# Swaps in a minibinder against a Hoeflea nuclear transport factor 2 family protein

A tyrosine stands out from a β-strand in the middle of the site studied here, flanked by an arginine and a valine. The target that carries it is a nuclear transport factor 2 family protein from an unclassified Hoeflea, possibly one domain of the whole. All structures were computed, and every verdict on binding is a prediction from a modeled interface, not a measurement.

Target sequence: MSQSPSPYNGETVALARAFLDAMEAREIDIARSLLAADFTAIYPGRRSFKVLEDLVASGAARYRKVRKTYARTYYVPQDAEGIETVIFSGTLTGEWVDGKVFQDIRFTDQFRIRNGLIVEQQVWNDMGEALLVRSGA

Starting binder sequence: SKKEEILDYLDEQEMDPTHRLALRLVLEALLKKFQQKLEKLEAEGDEDFSYESFEEIKLVFYVYDPETEDDEWVEVTVTKKDAKKAYKRLQ

In the 91-residue starting binder, the second helix lay across the target's sheet, while the second strand paired with the sheet's edge. Both met at that tyrosine, the target's Tyr74. A script chose the swaps, all in the binder, and each trial was built on and compared with the best design so far, called the current lead.

## Glutamate 67 to aspartate

The first trial concerned glutamate 67 to aspartate, which was predicted to leave binding about the same. Neither acid made lasting contact with the target from this loop, so shortening the side chain had little to disturb. The starting design remained the current lead.

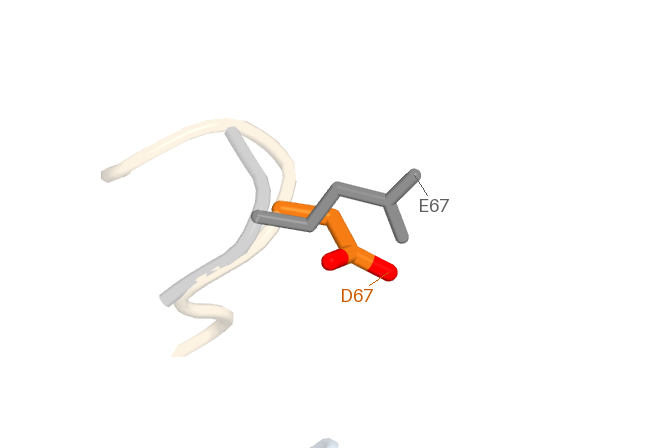
Glutamate 67 to aspartate, with no target residue near enough to draw; close-ups show old side chains in gray, new ones in orange and target residues in blue. The close-ups each come from a single predicted structure, whose polar contacts are dashed; the text goes by what most predictions agree on, which may be fewer bonds.

## Leucine 21 to lysine, tyrosine 62 to isoleucine and valine 63 to alanine

The binder was altered by these three swaps, and its predicted grip was greatly loosened. Helical Leu21 had rested on the target's Thr108 and Trp124. In the strand, Tyr62 had met the target's Tyr8 and Tyr75, and Val63 its Arg72 and Tyr74. The variant could not be placed reliably. Adding charge to a hydrophobic patch while trimming the strand's side chains may have been too much, but no swap could be singled out, and none was kept.

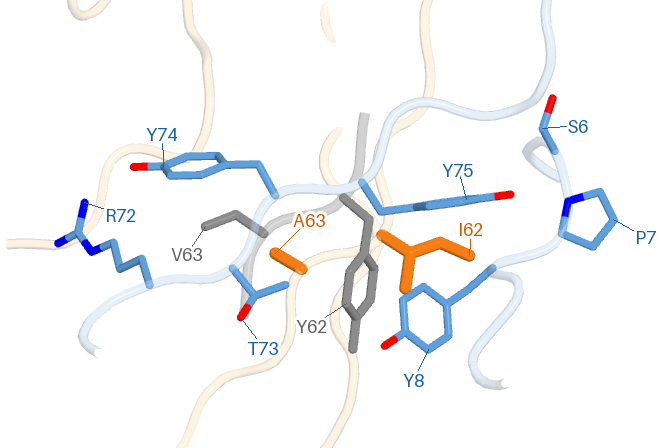
Tyrosine 62 to isoleucine and valine 63 to alanine, overlaid on the earlier pose near the target's Tyr8, Arg72, Tyr74 and Tyr75.

## Leucine 21 to tyrosine

Under leucine 21 to tyrosine, the modeled interface became weaker. The new ring still reached the target's Thr108 but lost Trp124, and new contacts by the binder's Leu25 and Val60 did not compensate. A rigid, polar-tipped ring probably fitted here less well than leucine, which stayed.

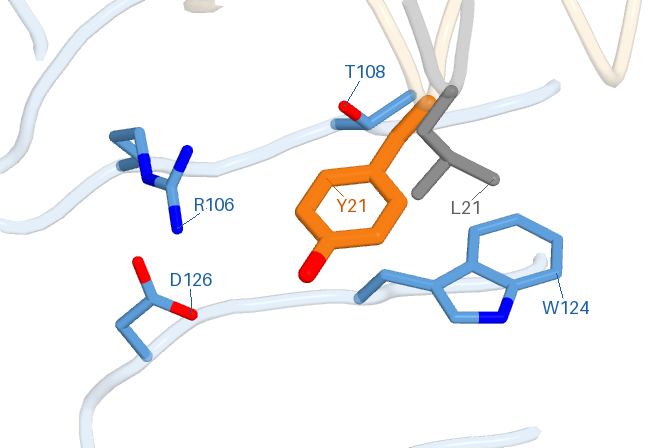
Leucine 21 to tyrosine beside the target's Arg106, Thr108 and Trp124.

## Leucine 21 to phenylalanine, leucine 25 to asparagine and lysine 33 to methionine

With these three helix swaps present, the predicted hold loosened sharply. Phe21 kept both of leucine's partners, but the smaller, polar Asn25 lost the target's Gln110 and retained only Trp124. Met33 still lay against the target's Asp79 but could not reproduce lysine's hydrogen bonds to the backbone of Pro77 and Gln78. The cost could not be apportioned, and the set was dropped.

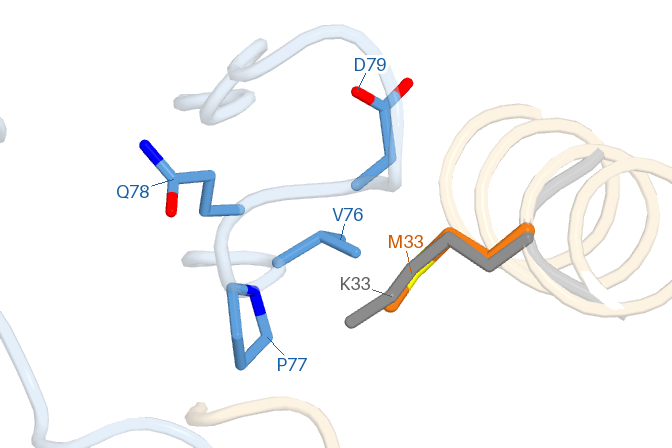
Lysine 33 to methionine beside the target's Pro77, Gln78 and Asp79.

## Leucine 21 to phenylalanine, alanine 22 to valine and leucine 23 to lysine

This trial concerned three consecutive helix swaps, which were predicted to hurt binding badly. Phe21 again kept its partners, and Val22 added the target's Thr108 to alanine's contact with Tyr74, but Lys23 let go of Tyr74. Contacts also vanished at the binder's Thr18, Lys32 and Lys33, suggesting that added bulk or lost hydrophobic cover had unseated the helix. The current lead stood.

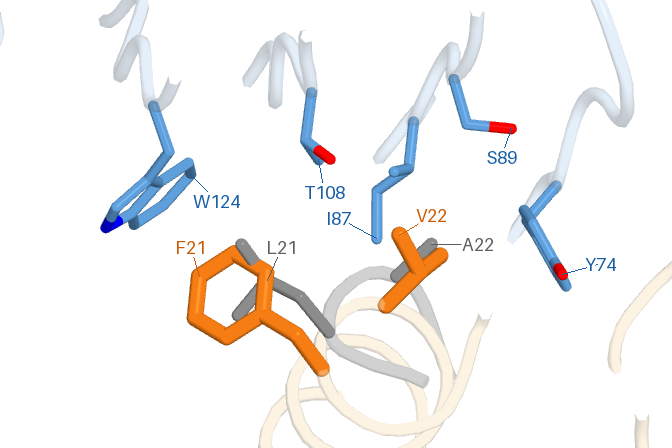
Alanine 22 to valine and leucine 21 to phenylalanine near the target's Tyr74, Thr108 and Trp124.

## Valine 60 to isoleucine

The binder was altered by valine 60 to isoleucine, and its computed grip stayed much as it was. This strand residue had only grazed the target, and the extra carbon brought it against the target's Pro77. So small a gain at the rim apparently mattered little, and valine was retained.

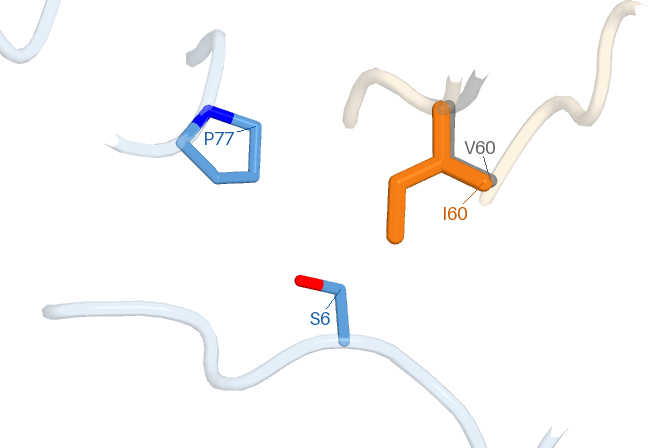
Valine 60 to isoleucine beside the target's Ser6 and Pro77.

## Phenylalanine 61 to proline

Under phenylalanine 61 to proline, the predicted interface became far weaker. Phe61 had leaned from the strand onto the target's Tyr74, and without it no dependable bound arrangement emerged. Proline removed the aromatic ring and, lacking a backbone NH, probably also disrupted the strand. It was rejected.

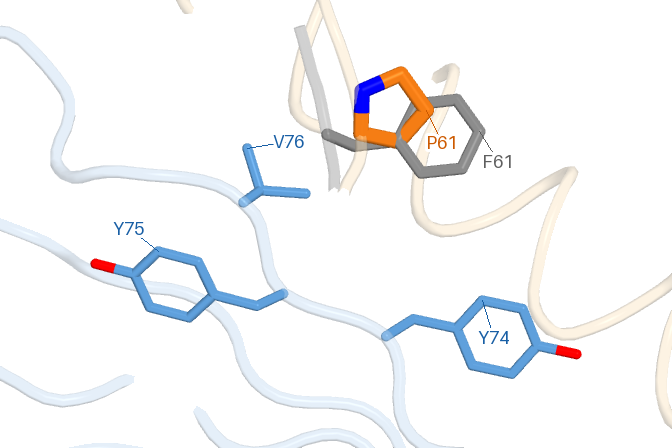
Phenylalanine 61 to proline near the target's Tyr74, Tyr75 and Val76.

## Valine 63 to histidine

With valine 63 to histidine present, the modeled hold loosened greatly. Valine had sat against the target's Arg72 and Tyr74, whereas histidine found no stable partner. The binder's neighboring Tyr62 also lost its backbone hydrogen bond to the target's Tyr75. The larger, polar ring seemed to have pried the strand away, and valine stayed.

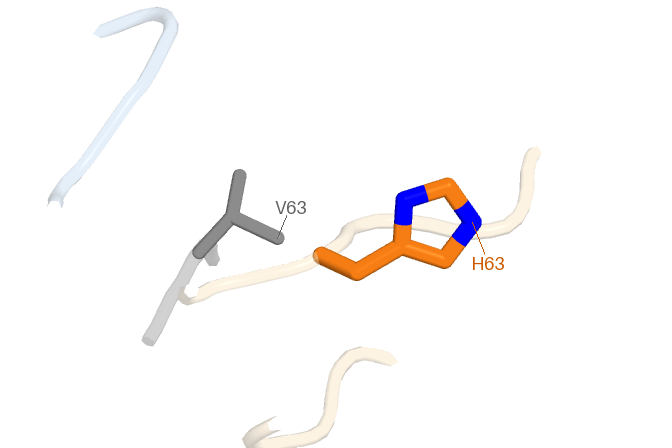
Valine 63 to histidine, with the old binder overlaid on the new pose and no target residue near enough to draw.

## Phenylalanine 61 to glutamate

This trial concerned phenylalanine 61 to glutamate, which was predicted to hurt binding severely. As with proline, the ring that had met the target's Tyr74 was gone and the binder's placement was uncertain. Since glutamate retains a normal backbone, the shared loss of a large hydrophobic side chain was the simplest explanation. Phenylalanine remained.

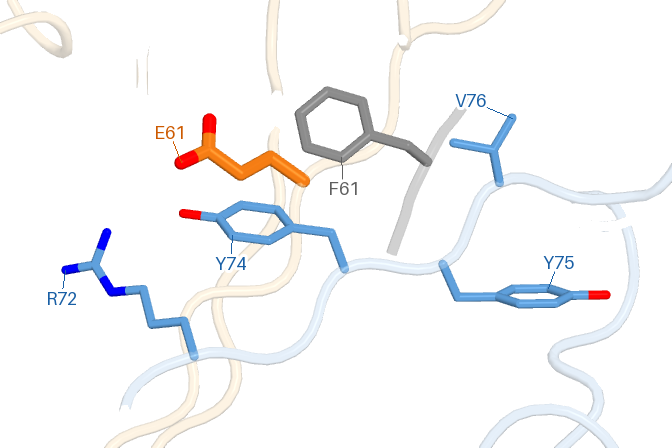
Phenylalanine 61 to glutamate, overlaid on the earlier pose near the target's Arg72, Tyr74 and Val76.

## Histidine 19 to glutamine, glutamine 36 to methionine and valine 63 to phenylalanine

The binder was altered by these three swaps, and its expected grip was much loosened. On the helix, His19 had touched the target's Arg72, and Gln36 had hydrogen-bonded to the backbone of its Ala80. No trustworthy model of the new complex emerged. A ring at position 63 recalled the histidine trial and may have crowded the strand, although it was not tested alone. All three were discarded.

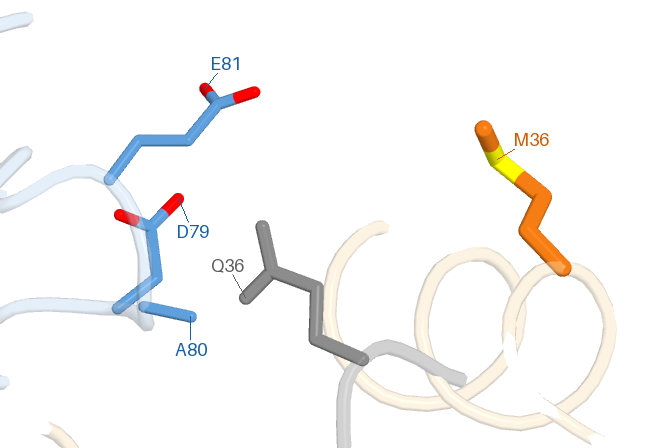
Glutamine 36 to methionine, overlaid on the earlier pose beside the target's Asp79, Ala80 and Glu81.

## Alanine 29 to serine

Under alanine 29 to serine, the computed interface became weaker. Alanine had pressed from the helix against the target's Val76, while serine merely brushed Thr85. The binder's Lys32 lost its salt bridge to the target's Glu81, and Lys33 lost its hydrogen bonds. A hydroxyl probably suited this tight, nonpolar spot poorly, and alanine was kept.

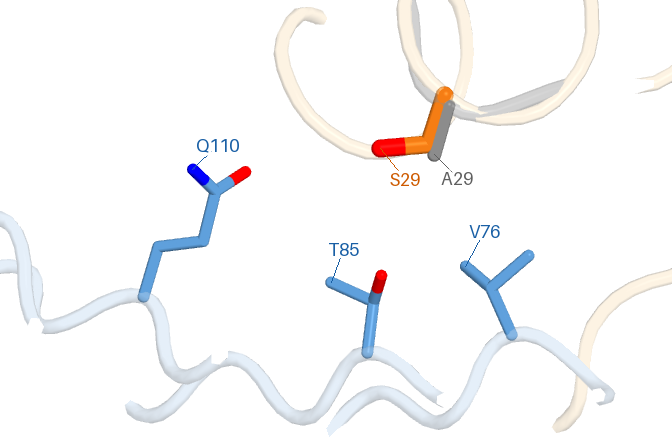
Alanine 29 to serine near the target's Val76, Thr85 and Gln110.

## Serine 53 to aspartate, isoleucine 57 to threonine and proline 66 to glutamate

With these three swaps present, the predicted hold tightened. Positions 53 and 57, in a helix and a loop, stayed clear of the target. Just beyond the strand, Pro66 had only rested on the target's Ala71. Glu66 added a backbone hydrogen bond to that residue, a contact with Tyr70 and a salt bridge to Arg17. Supplying the NH that proline lacks plausibly extended the strand pairing, although the other swaps may have contributed. This variant became the current lead.

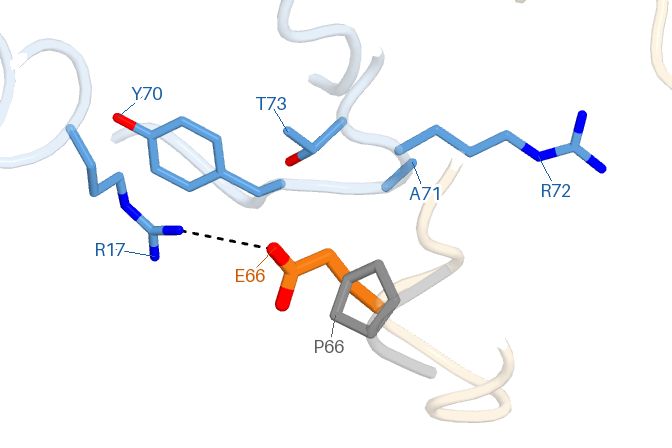
Proline 66 to glutamate beside the target's Arg17, Tyr70 and Ala71.

## Glutamine 36 to methionine, tyrosine 64 to phenylalanine and glutamate 66 to alanine

This trial concerned swaps in the helix, strand and adjoining loop, which together were predicted to hurt binding greatly. Met36 lost glutamine's hydrogen bonds and contacts at the target's Asp79 and Ala80. Phe64 and Ala66 preserved their backbone bonds to the target's Thr73 and Ala71, but Ala66 gave up Arg17 and Tyr70. The binder's Ala29 also left the target's Val76, hinting that this end of the helix had lifted. The cause remained unresolved, and none was kept.

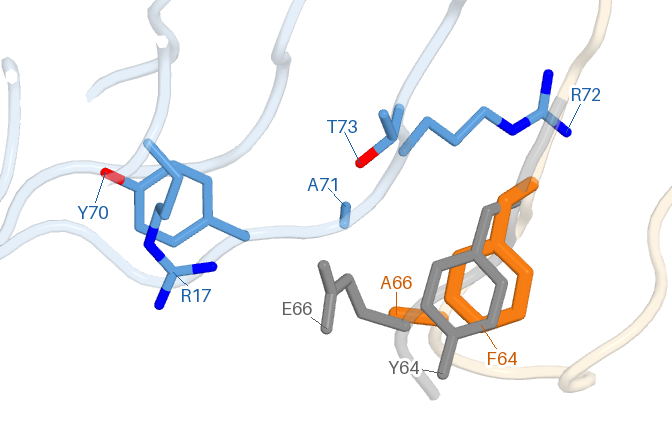
Glutamate 66 to alanine and tyrosine 64 to phenylalanine near the target's Arg17, Tyr70, Ala71 and Thr73.

## Lysine 33 to alanine

The binder was altered by lysine 33 to alanine, and its modeled grip was essentially unchanged. The hydrogen bonds to the target's Pro77 and Gln78 disappeared, but contact with Asp79 survived and the binder's Leu30 settled onto the target's Val76. Those bonds thus appeared dispensable, perhaps because water competes well at an exposed loop. The current lead retained lysine.

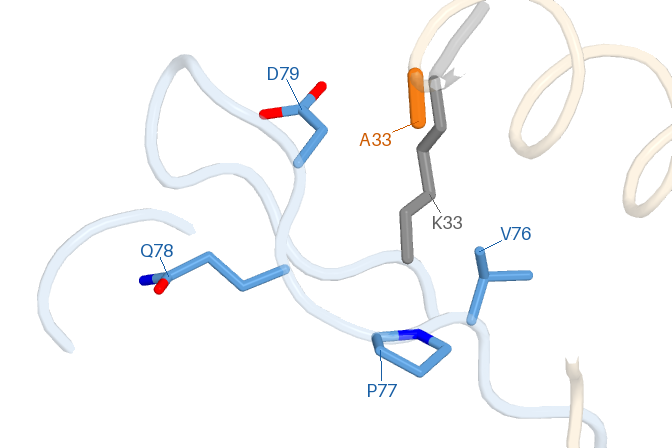
Lysine 33 to alanine beside the target's Pro77, Gln78 and Asp79.

## Glutamate 5 to serine, glutamate 67 to aspartate and lysine 80 to phenylalanine

Under these three swaps, the predicted interface became stronger. Loop position 5 and helical position 80 did not engage the target, and position 67 only skimmed its Ala71 before and after. The binder's Val60 gained the target's Pro77, while Ala29 lost Thr85. These contacts did not explain the improvement, but all three swaps were carried into the new current lead.

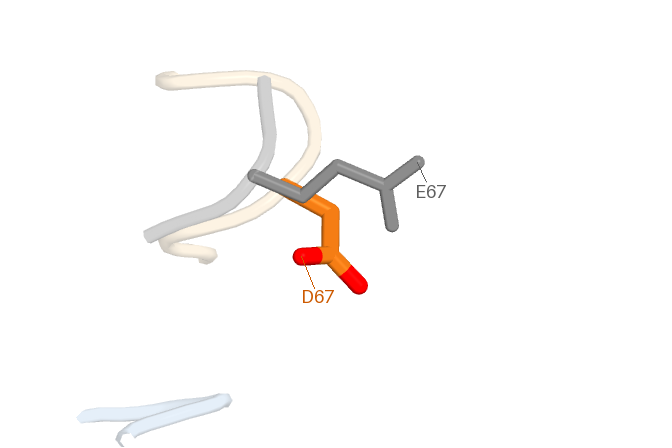
Glutamate 67 to aspartate, with no target residue near enough to draw.

## Glutamate 66 to isoleucine

With glutamate 66 to isoleucine present, the computed hold tightened. Isoleucine surrendered the target's Arg17 and Tyr70 but still lay against Ala71 and kept the backbone hydrogen bond, so the salt bridge was evidently not required. Elsewhere, the binder's Leu30 gained the target's Val76 and Tyr62 gained Pro7, while Val60 and Trp73 shed contacts. A β-branched side chain may have steadied the extended backbone better than glutamate or alanine. The variant became the current lead.

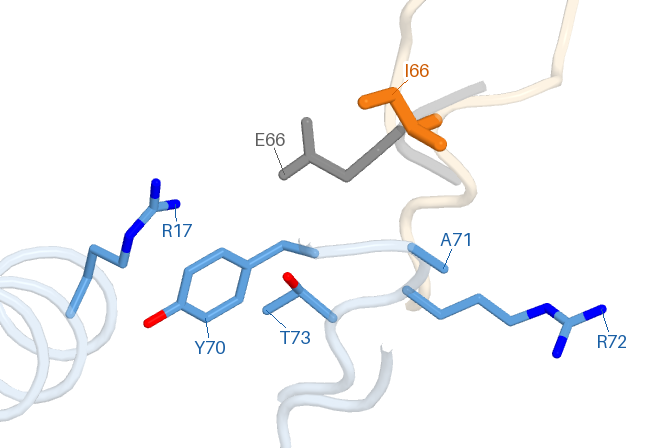
Glutamate 66 to isoleucine beside the target's Arg17, Tyr70 and Ala71.

## Leucine 30 to arginine, lysine 32 to arginine and tryptophan 73 to leucine

This trial concerned two helix swaps and one loop swap, which were predicted to hurt binding considerably. Arg30 abandoned the target's Val76, and Arg32 lost the salt bridge to its Glu81 while remaining near the like-charged Arg112. The binder's Trp73 had hydrogen-bonded to the target's Tyr8 and lain against Tyr8, Val13 and Thr73, none of which leucine held. Any of these losses could have mattered, and the set was rejected.

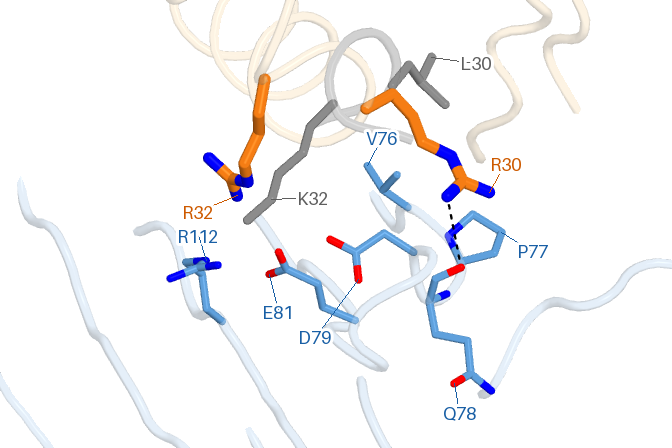
Lysine 32 to arginine and leucine 30 to arginine near the target's Val76, Glu81 and Arg112.

## Glutamate 14 to lysine

The binder was altered by glutamate 14 to lysine, and its predicted grip stayed about the same. Both side chains made only glancing contact with the target's Arg72 from this loop, probably too little for the charge reversal to matter. Glutamate was retained.

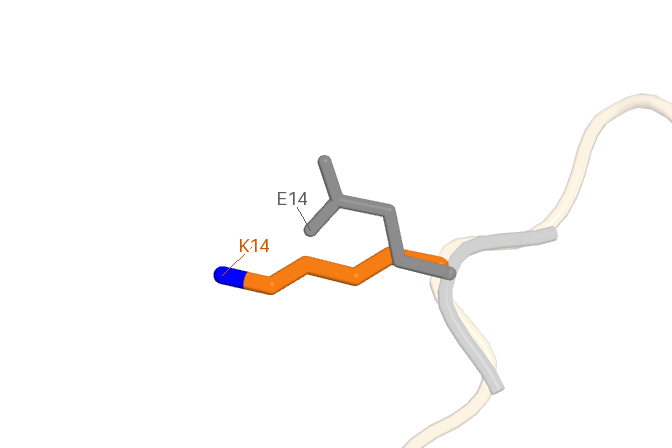
Glutamate 14 to lysine, with no target residue near enough to draw.

## The final design and what the predictions favor

The best design was the one obtained with glutamate 66 to isoleucine. It differed from the start by Ser5, Asp53, Thr57, Ile66, Asp67 and Phe80, and was predicted to bind far better, through a confidently modeled interface.

Final binder sequence: SKKESILDYLDEQEMDPTHRLALRLVLEALLKKFQQKLEKLEAEGDEDFSYEDFEETKLVFYVYDIDTEDDEWVEVTVTFKDAKKAYKRLQ

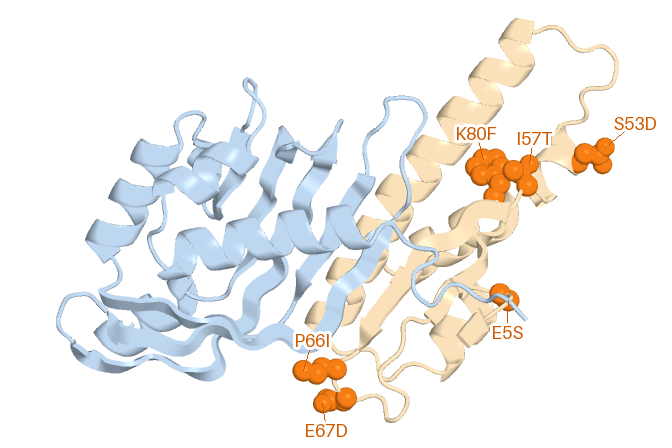
The final complex, with the target in pale blue, the binder in pale orange and side chains that differ from the start as orange spheres.

The predictions favored hydrophobic cover over the target's Tyr74 and Val76, supplied in the final binder by Ala22, Leu23, Val26, Ala29, Leu30 and Val63. Single swaps supported a small nonpolar residue at 29, a compact one at 63 and phenylalanine at 61, although Phe61 was no longer among the final direct contacts. Against the target's Trp124, the binder offered Leu21 and Leu25, with leucine preferred to tyrosine at 21.

They also favored continuous backbone pairing of binder positions 62, 64 and 66 with the target's Tyr75, Thr73 and Ala71. Position 66 did best with isoleucine, which offered both a backbone NH and β-branching.

Around this core, the binder's Tyr62 and Trp73 met the target's Tyr8, Asp16 and Asp65 paired with its Arg72, Lys32 with its Glu81, and Gln36 with its Ala80 backbone. None of these was tested alone, whereas positions 14, 33, 60 and 67 each tolerated a single swap. The changes to avoid, according to the predictions, were polar or charged groups in the hydrophobic center, proline within the pairing strand, and bulky rings at positions 21 and 63.